The target is a HEPN domain-containing protein from Polyangiaceae.

Target sequence: MARSSALTLSTKAADLLSAALRHVRDAEHLLDPAAGYTSPDQAYHLAGYGPECARKATVSLRWLDQAIGHGVETSAADVTAFMLDLDPLARRYDVPMDAARCSALSAWRVEARYQRTGARSRSEAQALCQEAREVVDSVAVALWADGRIAEGHTPW

Starting nanobody binder, numbered sequentially: QVQLVESGGGLVQPGGSLRLSCAASGFTLSSQTMSWVRQAPGEGFEWVSSINRRGRTRDGDSAKGRFTTSRDDAKNTLYLQMSNLQPEDTGVYYCATLQHGKGQGYPLSWGQGTQVTVSS

Folding the sequences together gives this model.
């Protein structure tokens, strides 16, 4: 049985995976003192998009693709539960982000983009980046290992 | 330089057990998500399991109930304990990780692999 012949990601899903990796990398860069410019607020904001983009990249059901398009800012808990009940592939790559496992991610909201400069400390942003990286890397390597990332769409 | 070296493979009978090791150098293994992947003869790769920085594991369908991923931070080594092995588990096993380092991209690192053969 050829497990490597599993369905590859659509262009939209591959774009989401690429974006997930970029958000985390850019967030980590904004916290690196050696980079010259740092911004904990923007690092915190960007890092939170990583896990949502990665999770949505695993969705295989066509009608959920439309929910992703409008649901980027929708409650992740509601969309996630619905996707996991209906999409076996999303279930395979699910990385739980509940408060016990991911306290920083569970508190993140897209409204962080409206917060004043200085609202987020370096340590808060670092904690979110660490959790976000764990989720995104786990999803990306599993998708790669299962042959779901088509040649020409690798995000690395 | 990042290096991953898998070992511990071998020939076992169906129902047998093996423990694979992945020795990491050039980075702290516990600072990144680590994964086990495998490749059966003539097949593509398959995700087996992952372990995060805090030691929590996630298993692919083939590993659930039979394989356990762990690590020893003092030895900078990742382990895969495999039990109740079946001929379908035959293949080359690799450890893998994405590097989020300086410079370009997100280089994927994996080793040369270790052969597991389950033969009746």
């Amino acid at each position: 049985m050829a497990r490597s012949s599993a369905l590859t990601l659509s262009t939209k899903a591959a774009d989401l995976l690429s974006a997930a990796l970029r958000h985390v990398r850019d967030a980590e860069h904004l916290l690196d003192p050696a980079a010259g410019y740092t911004s904990p607020d923007q690092a915190y904001h960007l890092a939170g998009y990583g896990p949502e983009c990665a999770r949505k990249a695993t969705v295989s059901l066509r009608w959920l693709d439309q929910a992703i398009g409008h649901g980027v800012e929708t409650s992740a808990a509601d969309v996630t539960a619905f996707m996991l009940d209906l999409d076996p592939l999303a279930r395979r790559y699910d990385v739980p982000m509940d408060a016990a496992r991911c306290s920083a991610l569970s508190a993140w909201r897209v409204e962080a983009r409206y917060q004043r400069t200085g609202a987020r400390s370096r340590s808060e942003a670092q904690a979110l980046c660490q959790e976000a990286r764990e989720v995104v890397d786990s999803v990306a390597v599993a998708l790669w290992a299962d042959g779901r990332i088509a040649e020409g769409h690798t995000p690395w | 330089q990042v290096q991953l070296v898998e070992s511990g493979g071998g020939l076992v009978q169906p129902g047998g057990s093996l423990r694979l090791s992945c020795a990491a150098s050039g980075f702290t293994l516990s600072s990144q998500t680590m994964s086990w992947v495998r490749q059966a003869p003539g097949e593509g790769f398959e995700w087996v399991s992952s372990i995060n920085r805090r030691g929590r594991t996630r298993d692919g369908d083939s590993a659930k109930g039979r394989f356990t991923t762990s690590r020893d931070d003092a030895k900078n080594t990742l382990y895969l304990q495999m039990s109740n092995l079946q001929p379908e588990d035959t293949g080359v096993y690799y450890c893998a990780t994405l590097q989020h380092g300086k410079g370009q991209g997100y280089p994927l690192s994996w080793g040369q692999g270790t052969q597991v053969t389950v033969s009746s």

All structures and outcomes here are computed, and none comes from a laboratory measurement.

What would you expect if L98->F were applied to the binder?

Prediction: Expect much weaker binding. L98, in CDR3, rests against the target's D137, V141 and W156. With phenylalanine there, no reliable complex emerges, suggesting that the ring is too bulky for this spot. The starting design remains the current lead.

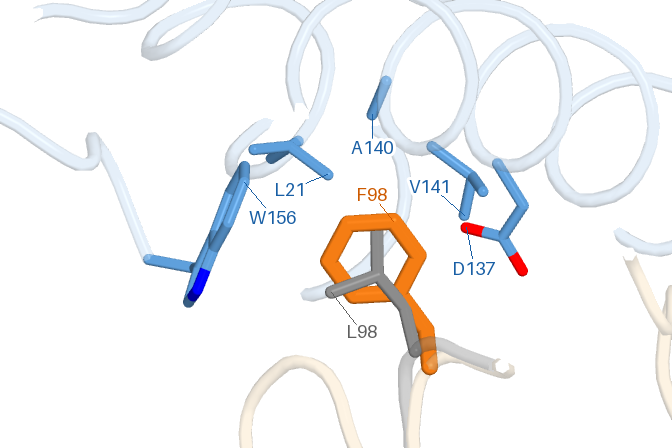
L98->F near target D137, V141 and W156, with the old side chain gray, the new one orange and target residues blue. Throughout, dashed lines are the polar contacts of just the one model drawn; the text follows the consensus of the predictions, so the two can differ.

Is G101->L expected to increase the binder's affinity?

Prediction: Yes, an increase is expected. This CDR3 glycine only grazes the target's R25, the leucine finds no consistent partner, and the binder's E46 loses its salt bridge to target R3. The contacts do not explain the gain, though replacing a flexible glycine might steady the loop. This mutant becomes the current lead.

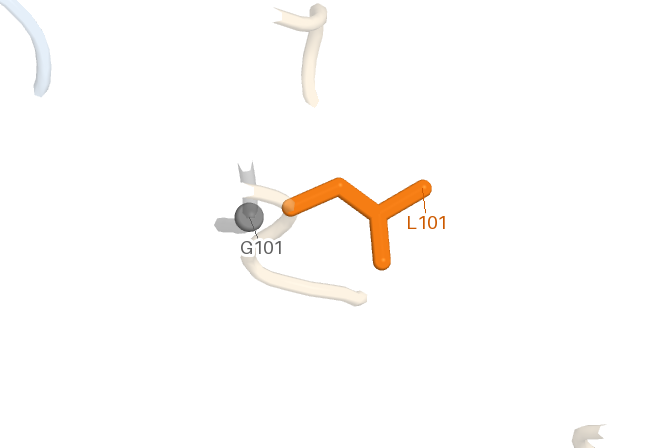
G101->L, with no target residue near enough to draw.

Does the H100->Q + K102->P mutant hold the target more tightly?

Prediction: Seemingly not; its modelled grip loosens. In CDR3, Q100 keeps the histidine's contact with target R133 and adds hydrogen bonds to E28 and R133. Proline, however, gives up K102's salt bridge to target D32 and restricts the backbone. Either substitution could be responsible, and neither is kept.

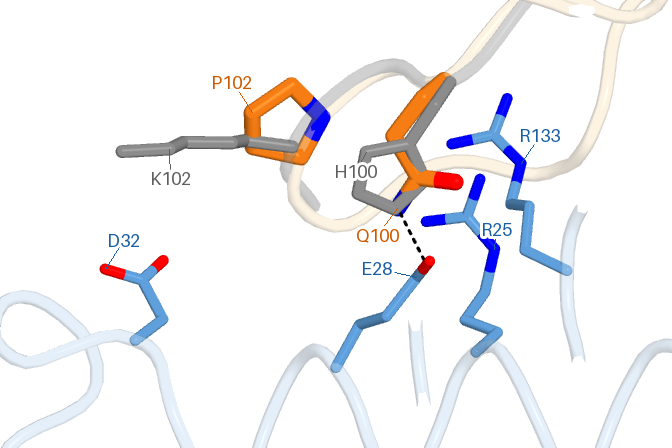
H100->Q + K102->P with target R25, E28, D32 and R133.

What would you expect from H100->E?

Prediction: Expect far weaker binding. The histidine lies against target R133, while the glutamate mutant has no dependable binding arrangement. That arginine might seem to invite a negative charge, but the target's E28 and D137 are also nearby and may repel it. The current lead stands.

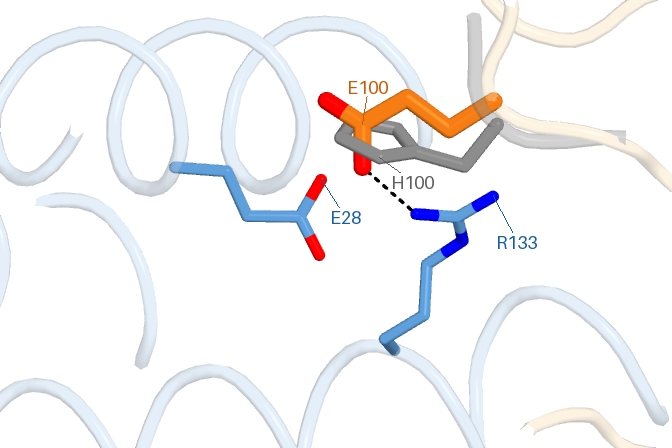
H100->E with target E28 and R133.

Is H100->Q + L108->I expected to raise affinity?

Prediction: No; a large decrease is expected. In the current lead, H100 touches target R133, and L108, late in CDR3, lies against target W144 and W156. The mutant yields no trustworthy complex to inspect. Both mutants carrying Q100 so far fare worse, but neither isolates it. The pair is discarded.

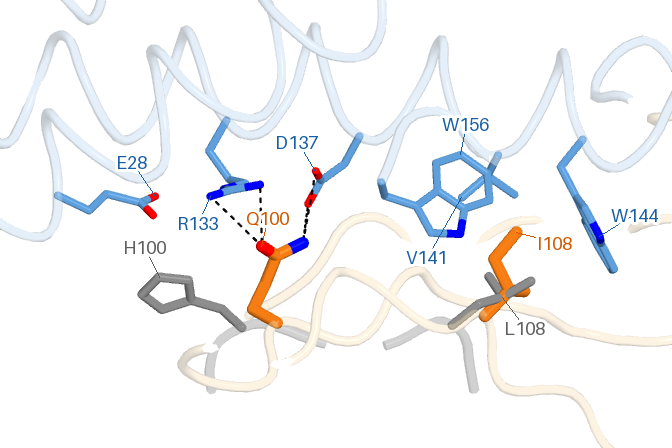
H100->Q + L108->I with target E28, R133, W144 and W156.

Does N52->G + R54->L give a tighter hold?

Prediction: Seemingly not; the computed grip stays similar. In CDR2, position 52 only brushes target E134 with either residue. Leucine loses R54's salt bridge to E134 and its hydrogen bond to the backbone of target R101, but the binder's R56 now bonds to that backbone. This may compensate, and R54 looks dispensable in this combination. The current lead is unchanged.

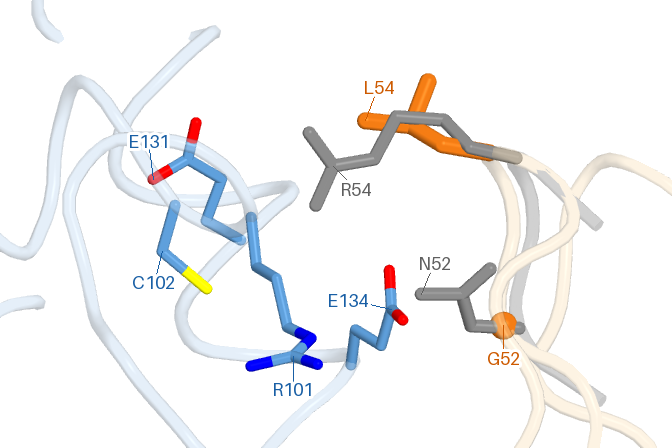
N52->G + R54->L with target R101, C102, E131 and E134.

What would you expect if L108->I were applied alone?

Prediction: Expect stronger binding, probably. Isoleucine meets the same target tryptophans as leucine, W144 and W156. Elsewhere, the binder's Y106 and the backbone of G105 gain hydrogen bonds to target R25, and Y106 gains contact with W156, although L98 leaves target D137. Branching closer to the backbone may seat CDR3 better. The result also points to Q100, alone or in combination, as the earlier pair's problem. I108 joins L101 in the current lead.

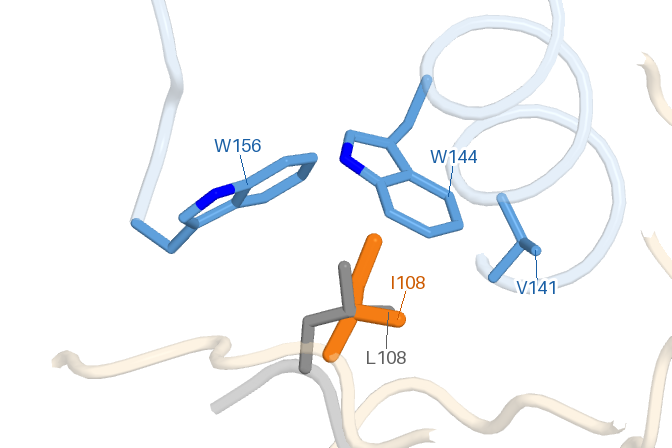
L108->I with target V141, W144 and W156.

Is S31->I + H100->E expected to improve affinity?

Prediction: No; a steep drop is expected, with no credible bound arrangement. S31, in CDR1, has no regular partner, whereas H100 now lies against target R133 and D137 and hydrogen-bonds to the latter. Glutamate would put two acids side by side, and its earlier result could account for this loss without I31. Neither is retained.

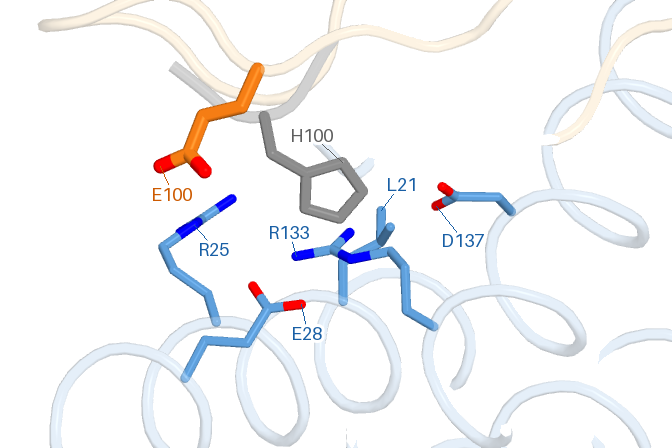
The H100->E substitution with target R25, E28, R133 and D137.

Does L98->F tighten the hold now that L101 and I108 are in place?

Prediction: Seemingly not; the modelled grip loosens greatly. Phenylalanine keeps leucine's contacts with target V141 and W156 and also reaches A140. However, the binder's Y106 loses its hydrogen bond to the backbone of target L21 and picks up R133, while G105 loses its bond to target R25. The larger ring appears to displace the neighboring loop. L98 stays.

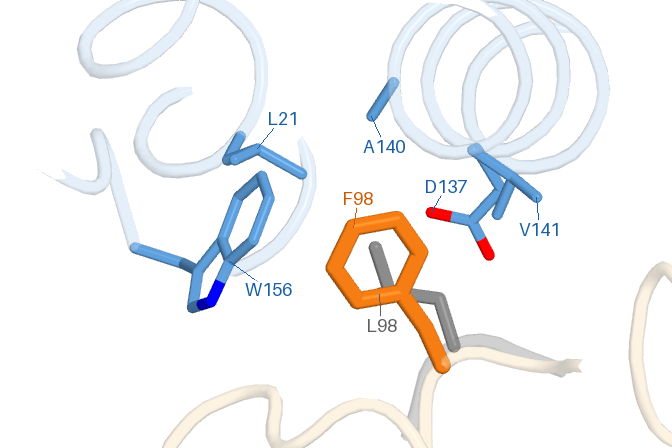
L98->F with target L21, A140, V141 and W156.

What would you expect from N52->F + H100->E?

Prediction: Expect much weaker binding. F52 lies against target E134 as the asparagine does, but E100 keeps none of histidine's contacts with target R133 and D137. The binder's framework W47 also loses backbone hydrogen bonds to target R92 and D146. This again fits repulsion of the glutamate, with F52's share unknown. The current lead stands.

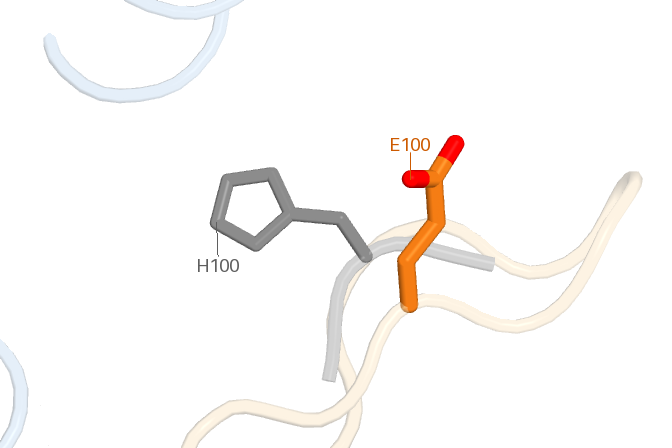
H100->E, with the old binder overlaid on the new pose and no target residue close enough to show.

Is S35->I + R56->S expected to increase affinity?

Prediction: No; a large decrease is expected, and no convincing complex forms. S35, in CDR1, just reaches target V141, while R56, in CDR2, lies against the like-charged target R101. Serine should ease that repulsion, so crowding by I35 is a plausible cause, though losing the arginine's contact could also matter. Both substitutions are dropped.

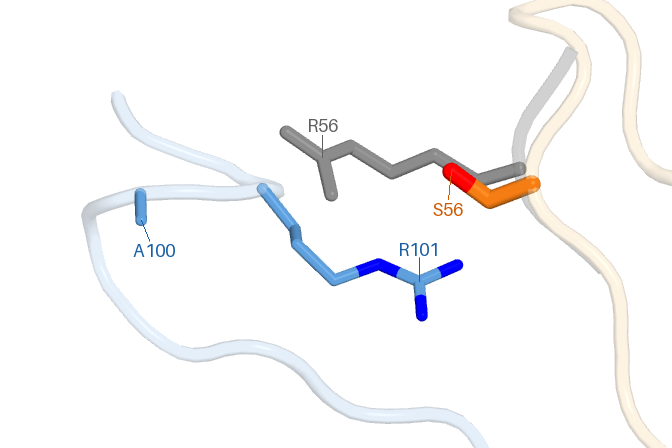
The R56->S substitution with target A100 and R101.

Does the R53->Y + L101->N mutant hold on more tightly?

Prediction: Seemingly not; its computed grip weakens. In CDR2, Y53 touches target Q130 and E134 as arginine does, but brings no positive charge, and neighboring R54 loses its salt bridge to E134. N101 lacks the backbone hydrogen bond that L101 now makes to target R25, and the binder's Y106 loses its bond there too. Both loops are disturbed, so the cause is unresolved. The current lead is kept.

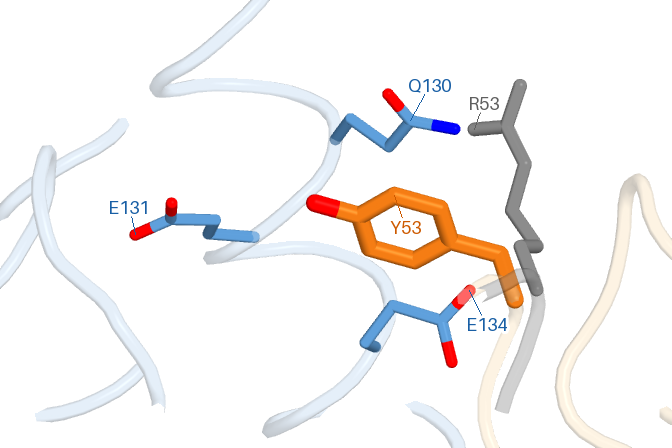
The R53->Y substitution with target Q130, E131 and E134.

What would you expect if Y106->L were applied?

Prediction: Expect far weaker binding. This CDR3 tyrosine lies against the target's L21, R25 and W156, and hydrogen-bonds to R25 and the L21 backbone. Leucine makes no lasting contact, and the binder's G105 also lets go of R25. The site seems to need a broad ring with a polar tip, which leucine cannot supply. Y106 stays.

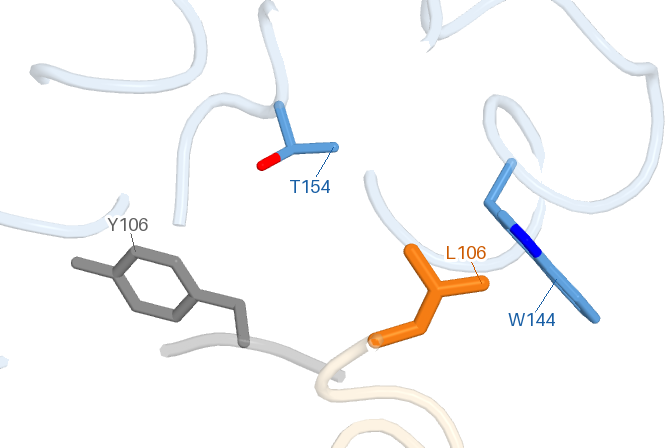
Y106->L with target W144 and T154, the old binder overlaid on the new pose.

Is S50->V + Y106->I expected to raise affinity?

Prediction: No; a sharp decrease is expected, and the binder cannot be placed reliably. S50, in CDR2, only skims target S138. Like leucine, isoleucine at 106 lacks the ring and hydroxyl that suit the target's L21, R25 and W156. That probably suffices to explain the loss, leaving V50's effect open. Neither is adopted.

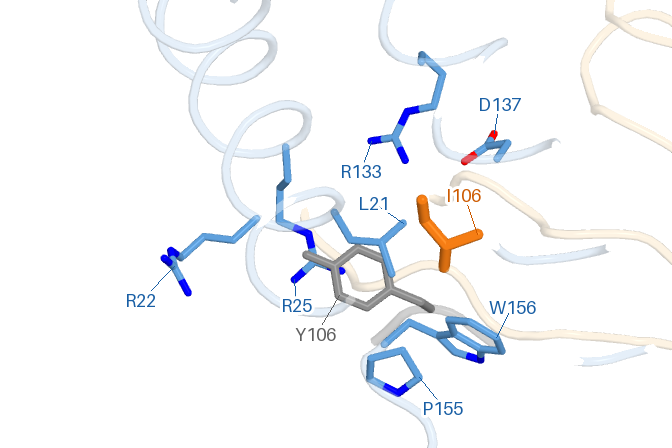
The Y106->I substitution with target L21, R25, R133 and W156.

Does L98->Y + I108->V give a firmer hold?

Prediction: Seemingly not; the modelled grip is much looser, with no well-defined complex. L98 meets target V141 and W156, and I108 meets W144 and W156. Tyrosine may crowd this hydrophobic patch as phenylalanine appears to, while the shorter valine may cover less of it. Their effects cannot be separated, and the current lead stands.

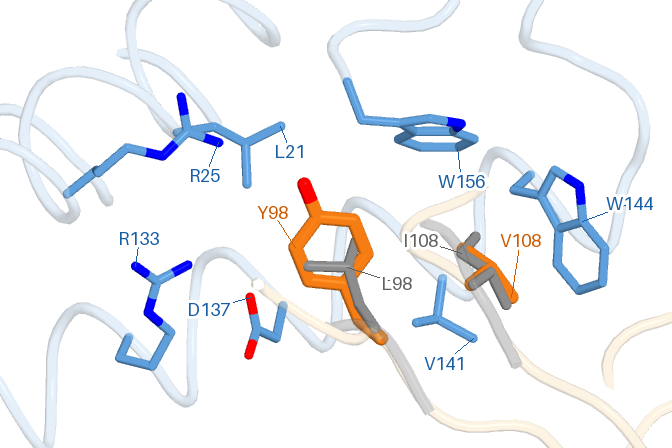
L98->Y + I108->V with target L21, V141, W144 and W156.

What would you expect from R56->N + R58->N?

Prediction: Expect stronger binding, probably. In CDR2, N56 still lies against target R101, now without a like charge. N58 keeps contact with target V95 and trades the arginine's hydrogen bonds to target S138 and the D94 backbone for one to R101. The backbone of the binder's T57 also bonds to R101, and K102 regains its salt bridge to target D32. Neutral polar residues seem to suit the target arginine, although the credit belongs to the pair. This mutant becomes the current lead.

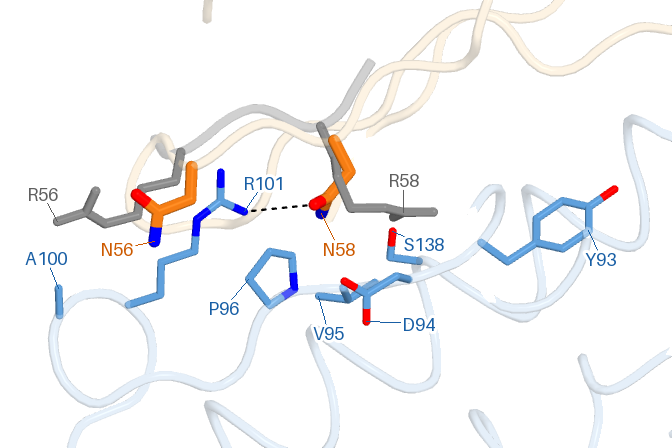
R56->N + R58->N with target D94, V95, R101 and S138.

Is N52->P + R54->Y expected to increase affinity?

Prediction: No; a decrease is expected. P52 preserves contact with target E134, but Y54 only grazes E134 and R101, losing the arginine's salt bridge and hydrogen bond. The binder's T57 and N58 also lose their bonds to target R101. Since removing R54 is tolerated in the earlier G52 + L54 mutant, the trouble may be a reshaping of CDR2 by proline or tyrosine. The pair is not kept.

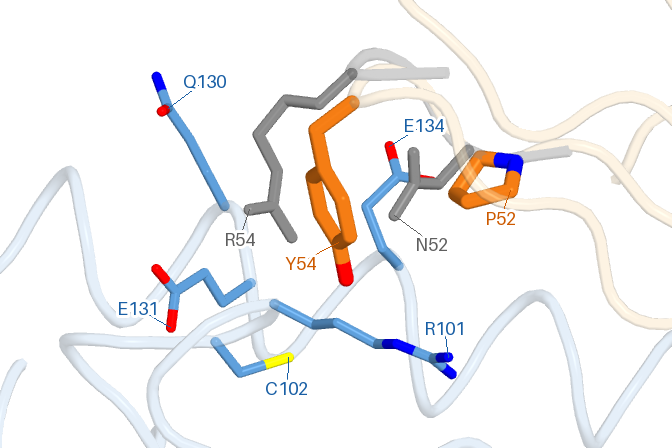
N52->P + R54->Y with target R101, Q130, E131 and E134.

The best design overall carries G101->L + L108->I + R56->N + R58->N. It has a confidently modelled interface and is predicted to bind far better than the starting nanobody.

Final sequence: QVQLVESGGGLVQPGGSLRLSCAASGFTLSSQTMSWVRQAPGEGFEWVSSINRRGNTNDGDSAKGRFTTSRDDAKNTLYLQMSNLQPEDTGVYYCATLQHLKGQGYPISWGQGTQVTVSS

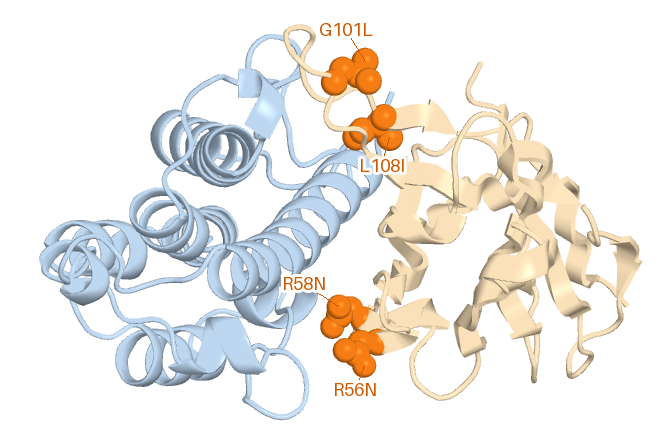
The whole final complex, with the target pale blue, the binder pale orange and side chains that differ from the start as orange spheres.

Against this target, the predictions favor a CDR3 that fits the hydrophobic patch around V141, W144 and W156 without crowding it, using leucine at binder position 98 and isoleucine at 108. They favor tyrosine at 106, bridging target L21, R25 and W156, and histidine at 100, between target R133 and D137. Leucine beats glycine at 101, for reasons that remain unclear.

In CDR2, they favor the neutral asparagine pair at 56 and 58 beside target R101, with R53 and R54 retained near target E134, though R54 need not be essential. The binder's framework also carries the modelled interface: F45 and W110 rest on target W144, while E46 and D61 pair with target R3 and R92. These positions are not varied here.

The predictions argue most clearly against an aromatic ring at binder position 98, glutamate at 100 and an aliphatic replacement for Y106. Glutamine at 100, isoleucine at 35 and proline at 52 or 102 also warrant caution, but appear only alongside other substitutions.